Q: A helical tyrosine of the tail assembly chaperone lies against several residues of an antibody Fv. What surrounds it in this starting pair?

Target: MTSKNTPAAAEALGEIIPFAFEGKDFAVAPSSEWSFDAIEAYEEGRVLAFLREILDETSFKTLRAMKPKASVLGEFVGALQKAAGIAGN

Antibody: VH: QVQLVQSGAEVKKPGSSVKVSCKASGYTSYLAYISWVRQAPGQGLEYLGYIFPILDSQNYNDKFKGRVTITADKSTSTAYMELSSLRSEDTAVYYCARDEEFSFKLDLEVWGQGTMVTVSS VL: DVVMTQSPLSLPVTLGQPASISCRSSQSLVDQLANTALYWFQQRPGQSPRRLIYKASNRDSGVPDRFSGSGSGTDFTLKISRVEAEDVGVYYCMQSIQKTVTFGQGTKLEIK

The predicted pose of the binder on its target:
């Protein structure tokens, strides 16, 4: 099995991509599986609606329970992008 | 890694239209915005608008409303900007620019080489 | 629309000396993720613009470390610690807090 953290391996298998943030475990769908609703939320700048669509239910609830400040939410999005193999600047 | 190659220079008469192409090569993401920016000789940068190809949604600068149309062909990784009812003041270099994936912002990371459009009688 | 105002518009600098370019926005550029939607571009004579700085303070790959961006909210600065001959050109700030992107007027940097 290739590394479970590689986006290419997860995308090829259609598997959920695990990642950690602030000592907690999260899972995000590979970008090939993102719904129209997720993509629309992204285009409209609706960050939390986007995250609800692409995180599994447990992961979204974990994030919500953290009650993150804007800066922490920004760091979370950065970590998610890196895990999904889609790096920002 | 991503490169944007634009179509060649155009000379147009007032009242006509021009359509400039912008082809992406290298690594590309279907979630990137394609923006168009122009620069008249000796002047600054002026934003025309963008297309988000996967949803076929566009946003235009109000100054060009009704005259600019931005389209994309996802199968060829090519965006197009058409400017109609050309005037001499539309003489400019027209650039395309592409955002990095998942920026949530129009950040214009990569630029094409520019296309000179000259409008003269 | 967000108005972007650059100062100075013309910047003659002695080779090897520092340069500083100011950019001010008519509203805050801080977004819901605490990122600042402020970008700096360099346009060398006869070339396309090239992005230097993204999100106010992050250098793009391949940009020399003599370039730095700073600022917050509505007041931003691009600094060049030691100007070199290849730095000649026009520098633009840009905001994208809104979908209608706007640029500053540009600052022409020249070696005197």
């Amino acid at each position: 099995m290739t590394s479970k953290n590689t986006p290419a391996a997860a995308e090829a298998l259609g598997e959920i991509i695990p990642f950690a943030f602030e000592g907690k475990d999260f899972a995000v769908a590979p970008s090939s599986e993102w719904s129209f609703d997720a993509i629309e939320a992204y285009e409209e700048g609706r960050v939390l609606a986007f995250l609800r669509e692409i995180l599994d239910e447990t992961s979204f609830k974990t994030l919500r329970a953290m009650k993150p400040k804007a800066s922490v939410l920004g760091e979370f999005v950065g970590a998610l992008q890196k895990a999904a193999g889609i790096a920002g600047n | 890694q991503v490169q944007l190659v634009q179509s060649g220079a155009e000379v147009k008469k007032p009242g006509s239209s021009v359509k400039v192409s912008c082809k992406a090569s290298g690594y590309t993401s279907y979630l990137a915005y394609i923006s168009w920016v122009r620069q008249a000789p000796g002047q600054g940068l002026e934003y025309l608008g963008y297309i988000f190809p996967i949803l076929d949604s566009q946003n235009y600068n109000d100054k060009f409303k009704g005259r600019v149309t931005i389209t994309a062909d996802k199968s060829t990784s090519t965006a197009y900007m058409e400017l109609s009812s050309l005037r001499s003041e539309d003489t400019a270099v027209y650039y395309c620019a592409r955002d990095e994936e998942f920026s949530f912002k129009l950040d214009l990371e990569v630029w094409g080489q520019g296309t000179m459009v000259t409008v003269s009688s | 629309d967000v108005v972007m105002t650059q100062s100075p518009l013309s910047l003659p600098v002695t080779l090897g000396q520092p340069a500083s370019i100011s950019c001010r926005s008519s509203q805050s550029l801080v977004d819901q993720l605490a990122n600042t939607a402020l970008y700096w571009f360099q346009q060398r004579p006869g070339q396309s613009p090239r992005r230097l700085i993204y999100k106010a303070s992050n250098r793009d790959s391949g940009v020399p470390d003599r370039f730095s961006g700073s600022g917050s909210g509505t007041d931003f600065t691009l600094k060049i610690s030691r100007v070199e001959a290849e730095d000649v050109g026009v520098y633009y700030c840009m905001q994208s807090i809104q979908k209608t992107v706007t640029f500053g007027q540009g600052t022409k940097l020249e070696i005197k």

A: That is Y42, amid hydrophobic W34, I39, V47 and F50, with acidic E43 next door. Antibody residues are marked HC or LC and numbered sequentially along each chain; unmarked residues are the target's. Every structure here is predicted, and every outcome is computed from those structures rather than measured.

Q: HC L55 touches F36, I39 and E43; HC F102 meets W34, Y42, F50, Q81 and I86; LC D60 grazes N89. Would binding be better or worse after HC L55->W, HC F102->T and LC D60->T?

A: Far worse, by prediction, so the starting design remains the baseline. No reliable pose emerges. Small, polar threonine probably cannot fill the ring's hydrophobic niche, though the other edits may contribute.

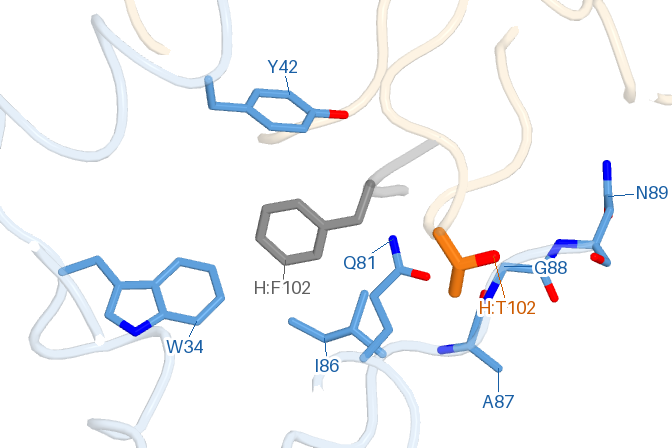
HC F102->T overlaid on the baseline pose near W34, Y42 and I86, with the old side chain gray, the new orange and target residues blue. In every panel, a dashed line is a polar contact in that particular model; the text counts only contacts that most of the models share.

Q: HC Y33 hydrogen-bonds to E43's backbone, and LC A34 rests on A70 and S71. Does the antibody bind better with HC Y33->R and LC A34->G?

A: Yes, predicted binding improves, and both edits enter the baseline. Arginine keeps the bond, while glycine only brushes A70. Elsewhere, HC L31 gains a hydrogen bond to Y42, and LC K55 one to N89. Positive charge near E43 may help, but neither edit is isolated.

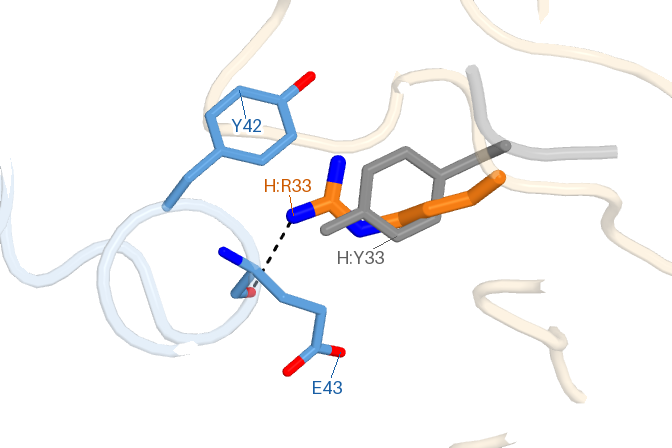
HC Y33->R beside Y42 and E43.

Q: HC R33 bonds to E43, HC E100 bonds to N89, and LC L33 nestles among V47, L73, G74 and V77. Does the variant with HC R33->G, HC E100->P and LC L33->F bind less well than the baseline?

A: Yes, far less well in the model, which cannot place it confidently. Glycine and proline may distort the loops, and phenylalanine may crowd leucine's niche.

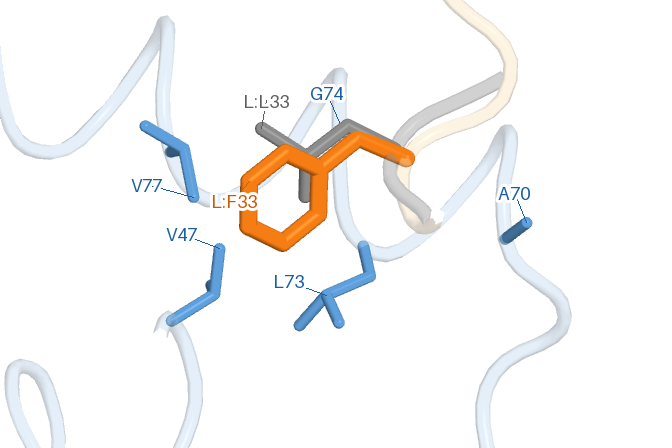
LC L33->F overlaid on the baseline pose near V47, L73 and V77.

Q: HC E101 touches I86 and A87, while HC F102's niche now includes V77. Are HC E101->P and HC F102->L harmful or helpful?

A: Harmful, the prediction says. Proline merely grazes Q81, and leucine misses F50, V77 and I86, suggesting that the loop covers too little hydrophobic surface.

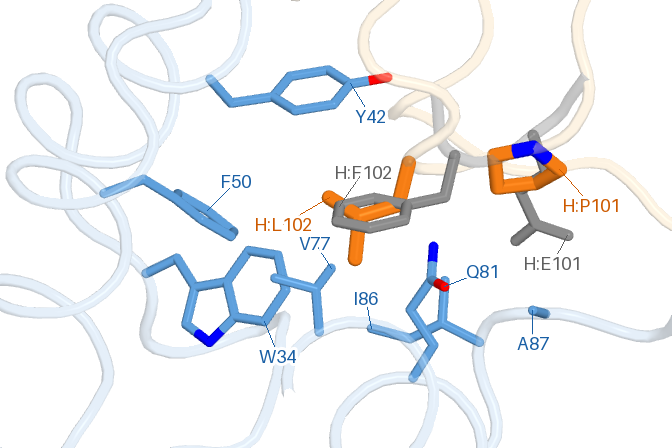
HC F102->L and HC E101->P near W34, Y42 and I86.

Q: HC I54 contacts I39, HC E101 contacts I86 and A87, and framework residue LC Y54 contacts N89. Would binding be better or worse after HC I54->W, HC E101->I and LC Y54->S?

A: Far worse, as modelled. Tryptophan keeps I39, but isoleucine retains only I86, serine loses N89, and HC E100 loses its bond to N89's backbone. A looser hold on the target's terminal loop may be responsible.

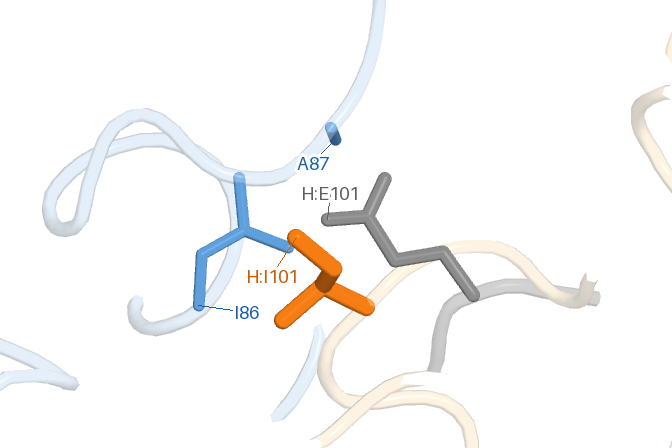
HC E101->I beside I86 and A87.

Q: HC F102 fills the niche by W34, whereas LC S96 has no lasting target contact. Does the antibody bind better with HC F102->L and LC S96->G?

A: No, it is predicted to bind far worse. Leucine misses V77 and I86, and HC L31 lets go of Y42. Glycine, also out of contact, might loosen CDR-L3.

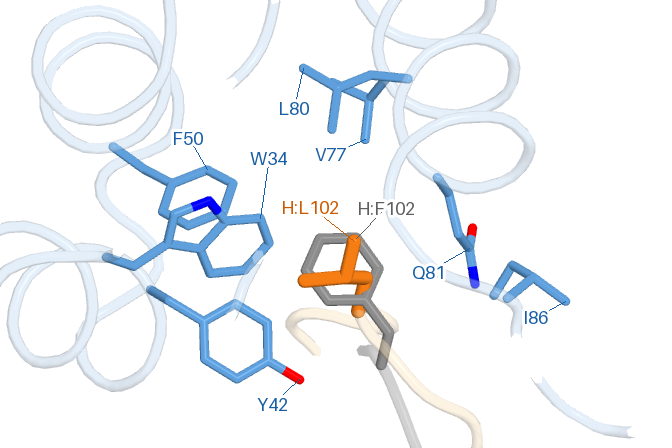
HC F102->L among W34, Y42, F50 and I86.

Q: LC G34 brushes A70, and LC K99 forms a salt bridge with E43. Does the variant with LC G34->W and LC K99->Q bind less well?

A: Yes, computed binding falls sharply. Tryptophan reaches A70 and S71, but neutral glutamine loses E43. The missing charge could matter, as could the added bulk.

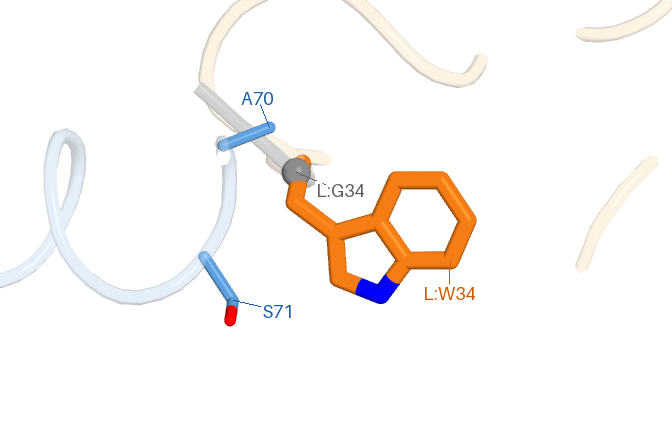
LC G34->W beside A70 and S71.

Q: HC F52 covers I39, Y42 and E43, HC S103's backbone bonds to Y42, and LC L33 spans from V47 to V77. Are HC F52->M, HC S103->T and LC L33->V harmful or helpful?

A: They are expected to be harmful. Threonine preserves the bond, but methionine loses I39 and the shorter valine loses V77, so poorer hydrophobic packing is a likely cause.

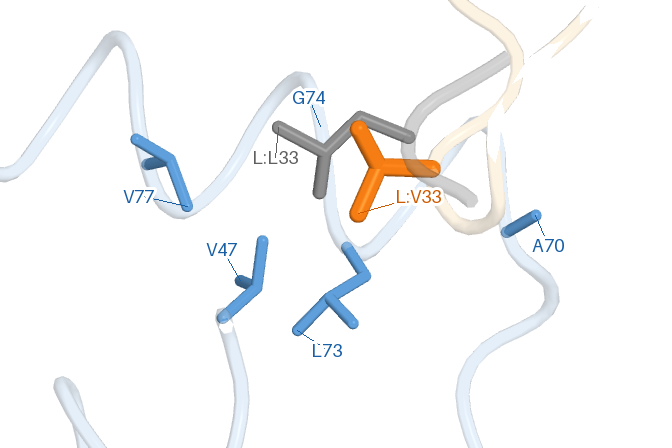
LC L33->V near V47, L73 and V77.

Q: HC L55 lies against F36, I39 and E40, HC F104 against Y42, V47 and F50, and LC L33 against the patch around V47. Would binding be better or worse after HC L55->V, HC F104->D and LC L33->D?

A: Far worse in the prediction, with no dependable pose. Burying two charged aspartates against hydrophobic surfaces is probably costly.

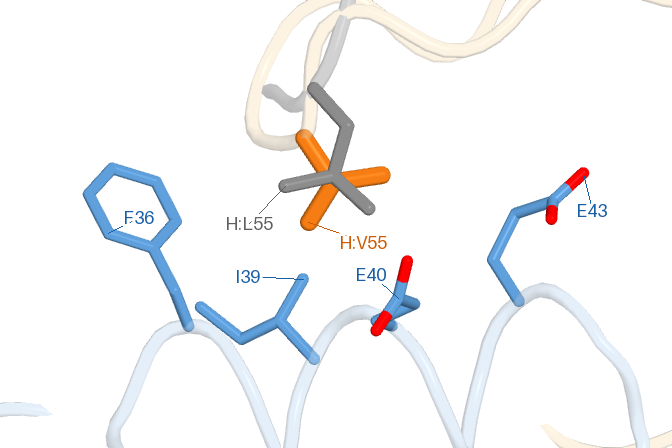
HC L55->V overlaid on the baseline pose near F36, I39 and E40.

Q: E43 has a hydrogen bond from HC R33, a glancing contact from HC S57 and a salt bridge from LC K99. Does the antibody bind better with HC R33->N, HC S57->I and LC K99->R?

A: No, modelled binding is far worse, and the pose is uncertain. Changing three neighbors of E43 may disrupt its polar surroundings.

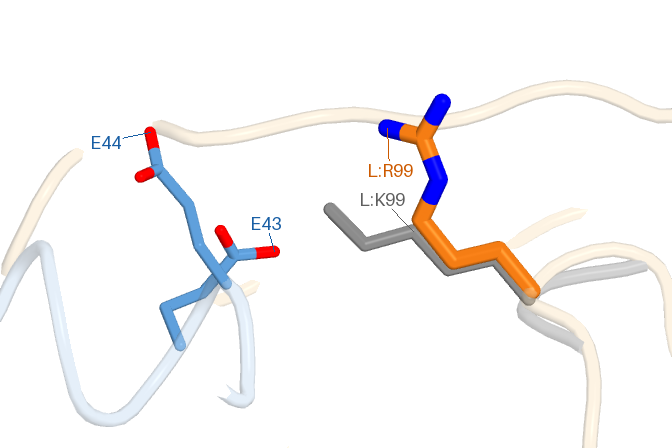
LC K99->R overlaid on the baseline pose near E43 and E44.

Q: HC R33 and HC F52 both meet E43, the latter also covering I39 and Y42. Does the variant with HC R33->S and HC F52->L bind less well?

A: Yes, far less well by prediction. No trustworthy contacts emerge, but two smaller side chains could leave this helix poorly supported.

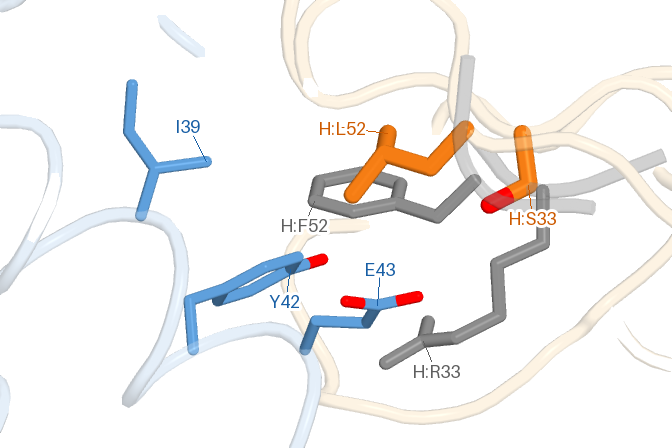
HC F52->L and HC R33->S near I39, Y42 and E43.

Q: Along that helix, HC F52 covers Y42, HC S57 skims E43, and HC S103 bonds to Y42. Are HC F52->L, HC S57->H and HC S103->W harmful or helpful?

A: Very harmful, as computed, leaving no convincing pose. Tryptophan may be too large for serine's place, and losing the HC F52 ring may add to the cost.

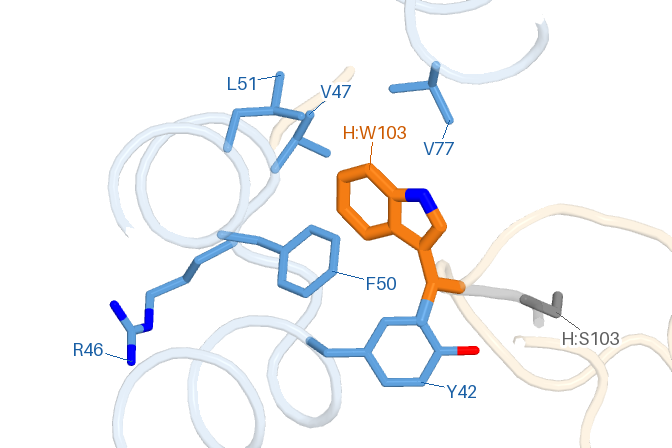
HC S103->W near Y42, V47 and F50.

Q: LC G34 just reaches A70, while LC N35 and LC T100 make no consistent contact. Would binding be better or worse after LC G34->A, LC N35->E and LC T100->P?

A: Better, the model predicts, and all three join the baseline. The restored alanine rests on A70 and S71, glutamate grazes G74, and proline stays out of contact. HC R33's bond to E43 disappears, so it seems dispensable. Alanine's packing or a stiffer CDR-L3 might help, but the contacts do not settle it.

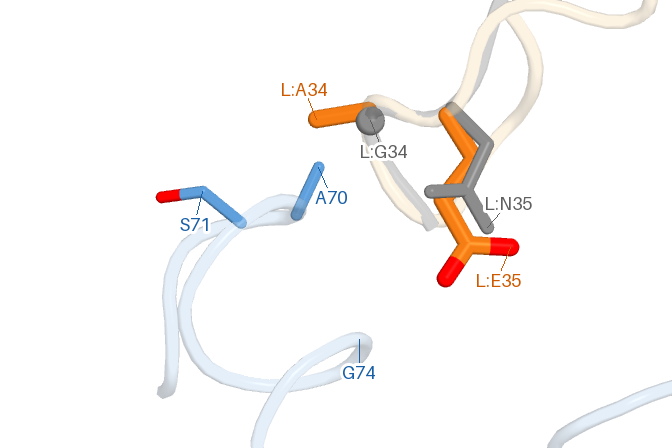
LC G34->A and LC N35->E near A70, S71 and G74.

Q: HC Y30 bonds to S31's backbone, HC Y50 bonds to E43, and HC F52 still covers I39, Y42 and E43. Does the antibody bind better with HC Y30->R, HC Y50->L and HC F52->L?

A: No, predicted binding is worse. Arginine keeps the S31 bond, but HC L50 only skims E43 and HC L52 loses I39 and Y42. The leucines apparently replace neither the hydroxyl nor the broad ring.

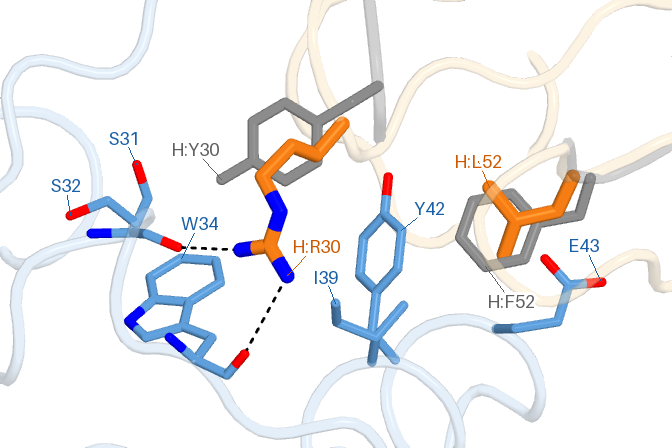
HC Y30->R and HC F52->L near S31, I39 and Y42.

Q: HC L31 touches W34 and Y42, with a backbone bond to the latter, and LC K55 now lacks a stable contact. Does the variant with HC L31->W and LC K55->S bind less well?

A: Yes, less well in the model. Tryptophan adds I39, but HC Y30 loses S31 and HC F102 loses V77, perhaps because the larger ring displaces its neighbors.

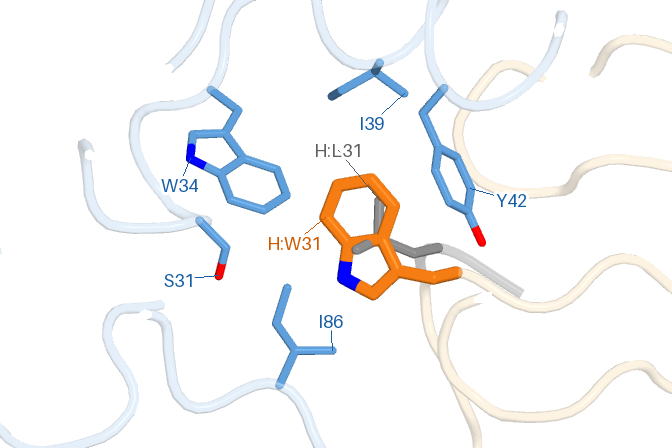
HC L31->W near W34, I39 and Y42.

Q: HC E101 leans on I86, and HC F104 on Y42, G45, V47 and F50. Are HC E101->R and HC F104->M harmful or helpful?

A: Very harmful, by prediction. Methionine keeps the same partners, while arginine shifts to G85 and N89 and HC E100 loses its N89 bond. Charge reversal may rearrange the loop, and methionine may fit less snugly than a ring.

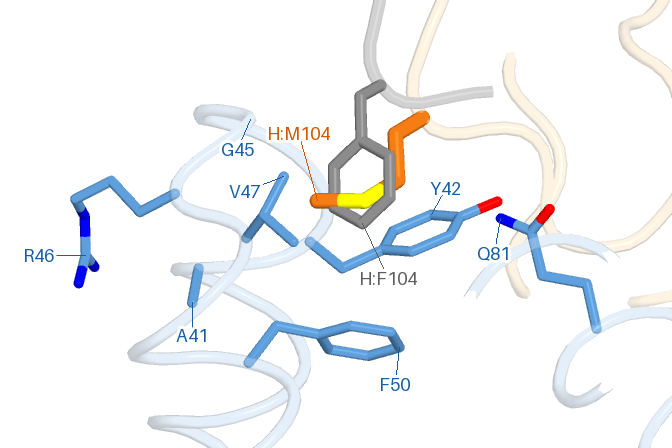
HC F104->M among Y42, V47 and F50.

Q: With HC E101 against I86 and HC F102 in its niche by W34, would binding be better or worse after HC E101->D and HC F102->L?

A: Far worse, as computed. Both new residues reach I86, but leucine misses V77 and HC L31 loses Y42. Those losses recur in every HC F102->L variant, suggesting that the ring matters, although that edit never appears alone.

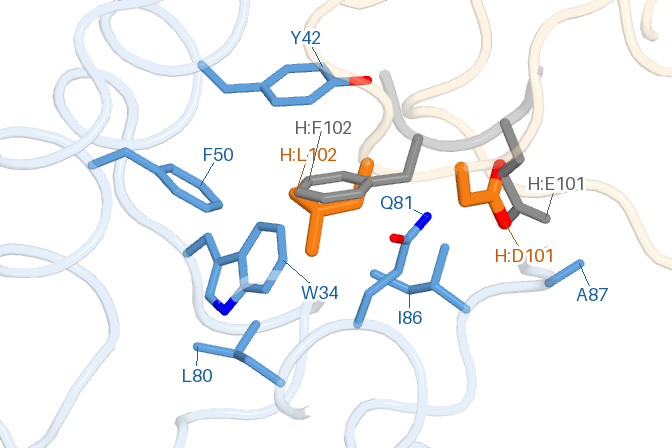
HC F102->L and HC E101->D near Y42, Q81 and I86.

Q: Which design comes out best?

A: The one carrying HC Y33->R, LC N35->E and LC T100->P. It is predicted to bind far better than the start, with moderate confidence in its interface.

Its sequence: VH: QVQLVQSGAEVKKPGSSVKVSCKASGYTSYLARISWVRQAPGQGLEYLGYIFPILDSQNYNDKFKGRVTITADKSTSTAYMELSSLRSEDTAVYYCARDEEFSFKLDLEVWGQGTMVTVSS VL: DVVMTQSPLSLPVTLGQPASISCRSSQSLVDQLAETALYWFQQRPGQSPRRLIYKASNRDSGVPDRFSGSGSGTDFTLKISRVEAEDVGVYYCMQSIQKPVTFGQGTKLEIK

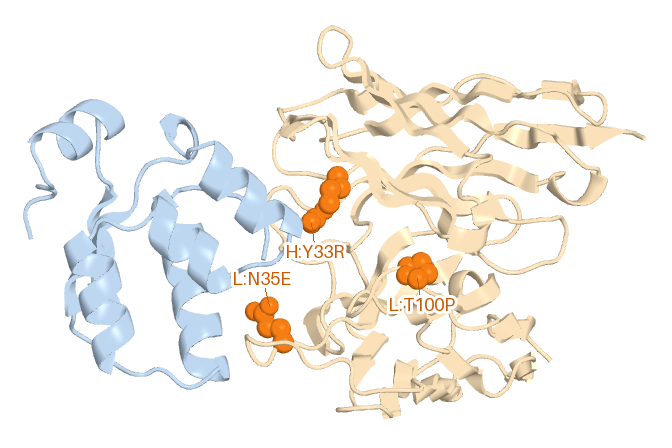
The final complex, with the target pale blue, the antibody pale orange and side chains that differ from the start as orange spheres.

Q: What does this target want from a binder?

A: The predictions favor aromatic rings around Y42 at HC F52, HC F102 and HC F104, flanked by aliphatic HC L31, HC I54, HC L55 and LC L33. Near E43 they favor positive HC R33 and LC K99, plus the hydroxyl of HC Y50. The target's terminal loop appears to suit HC E100, HC E101 and LC Y54, while HC S103 and LC A34 seem best kept small.

Because the edits come in groups, each preference is an inference. Together, the predictions argue against shrinking the central rings, putting charge on hydrophobic patches, removing positive charge near E43, or forcing tryptophan into snug positions.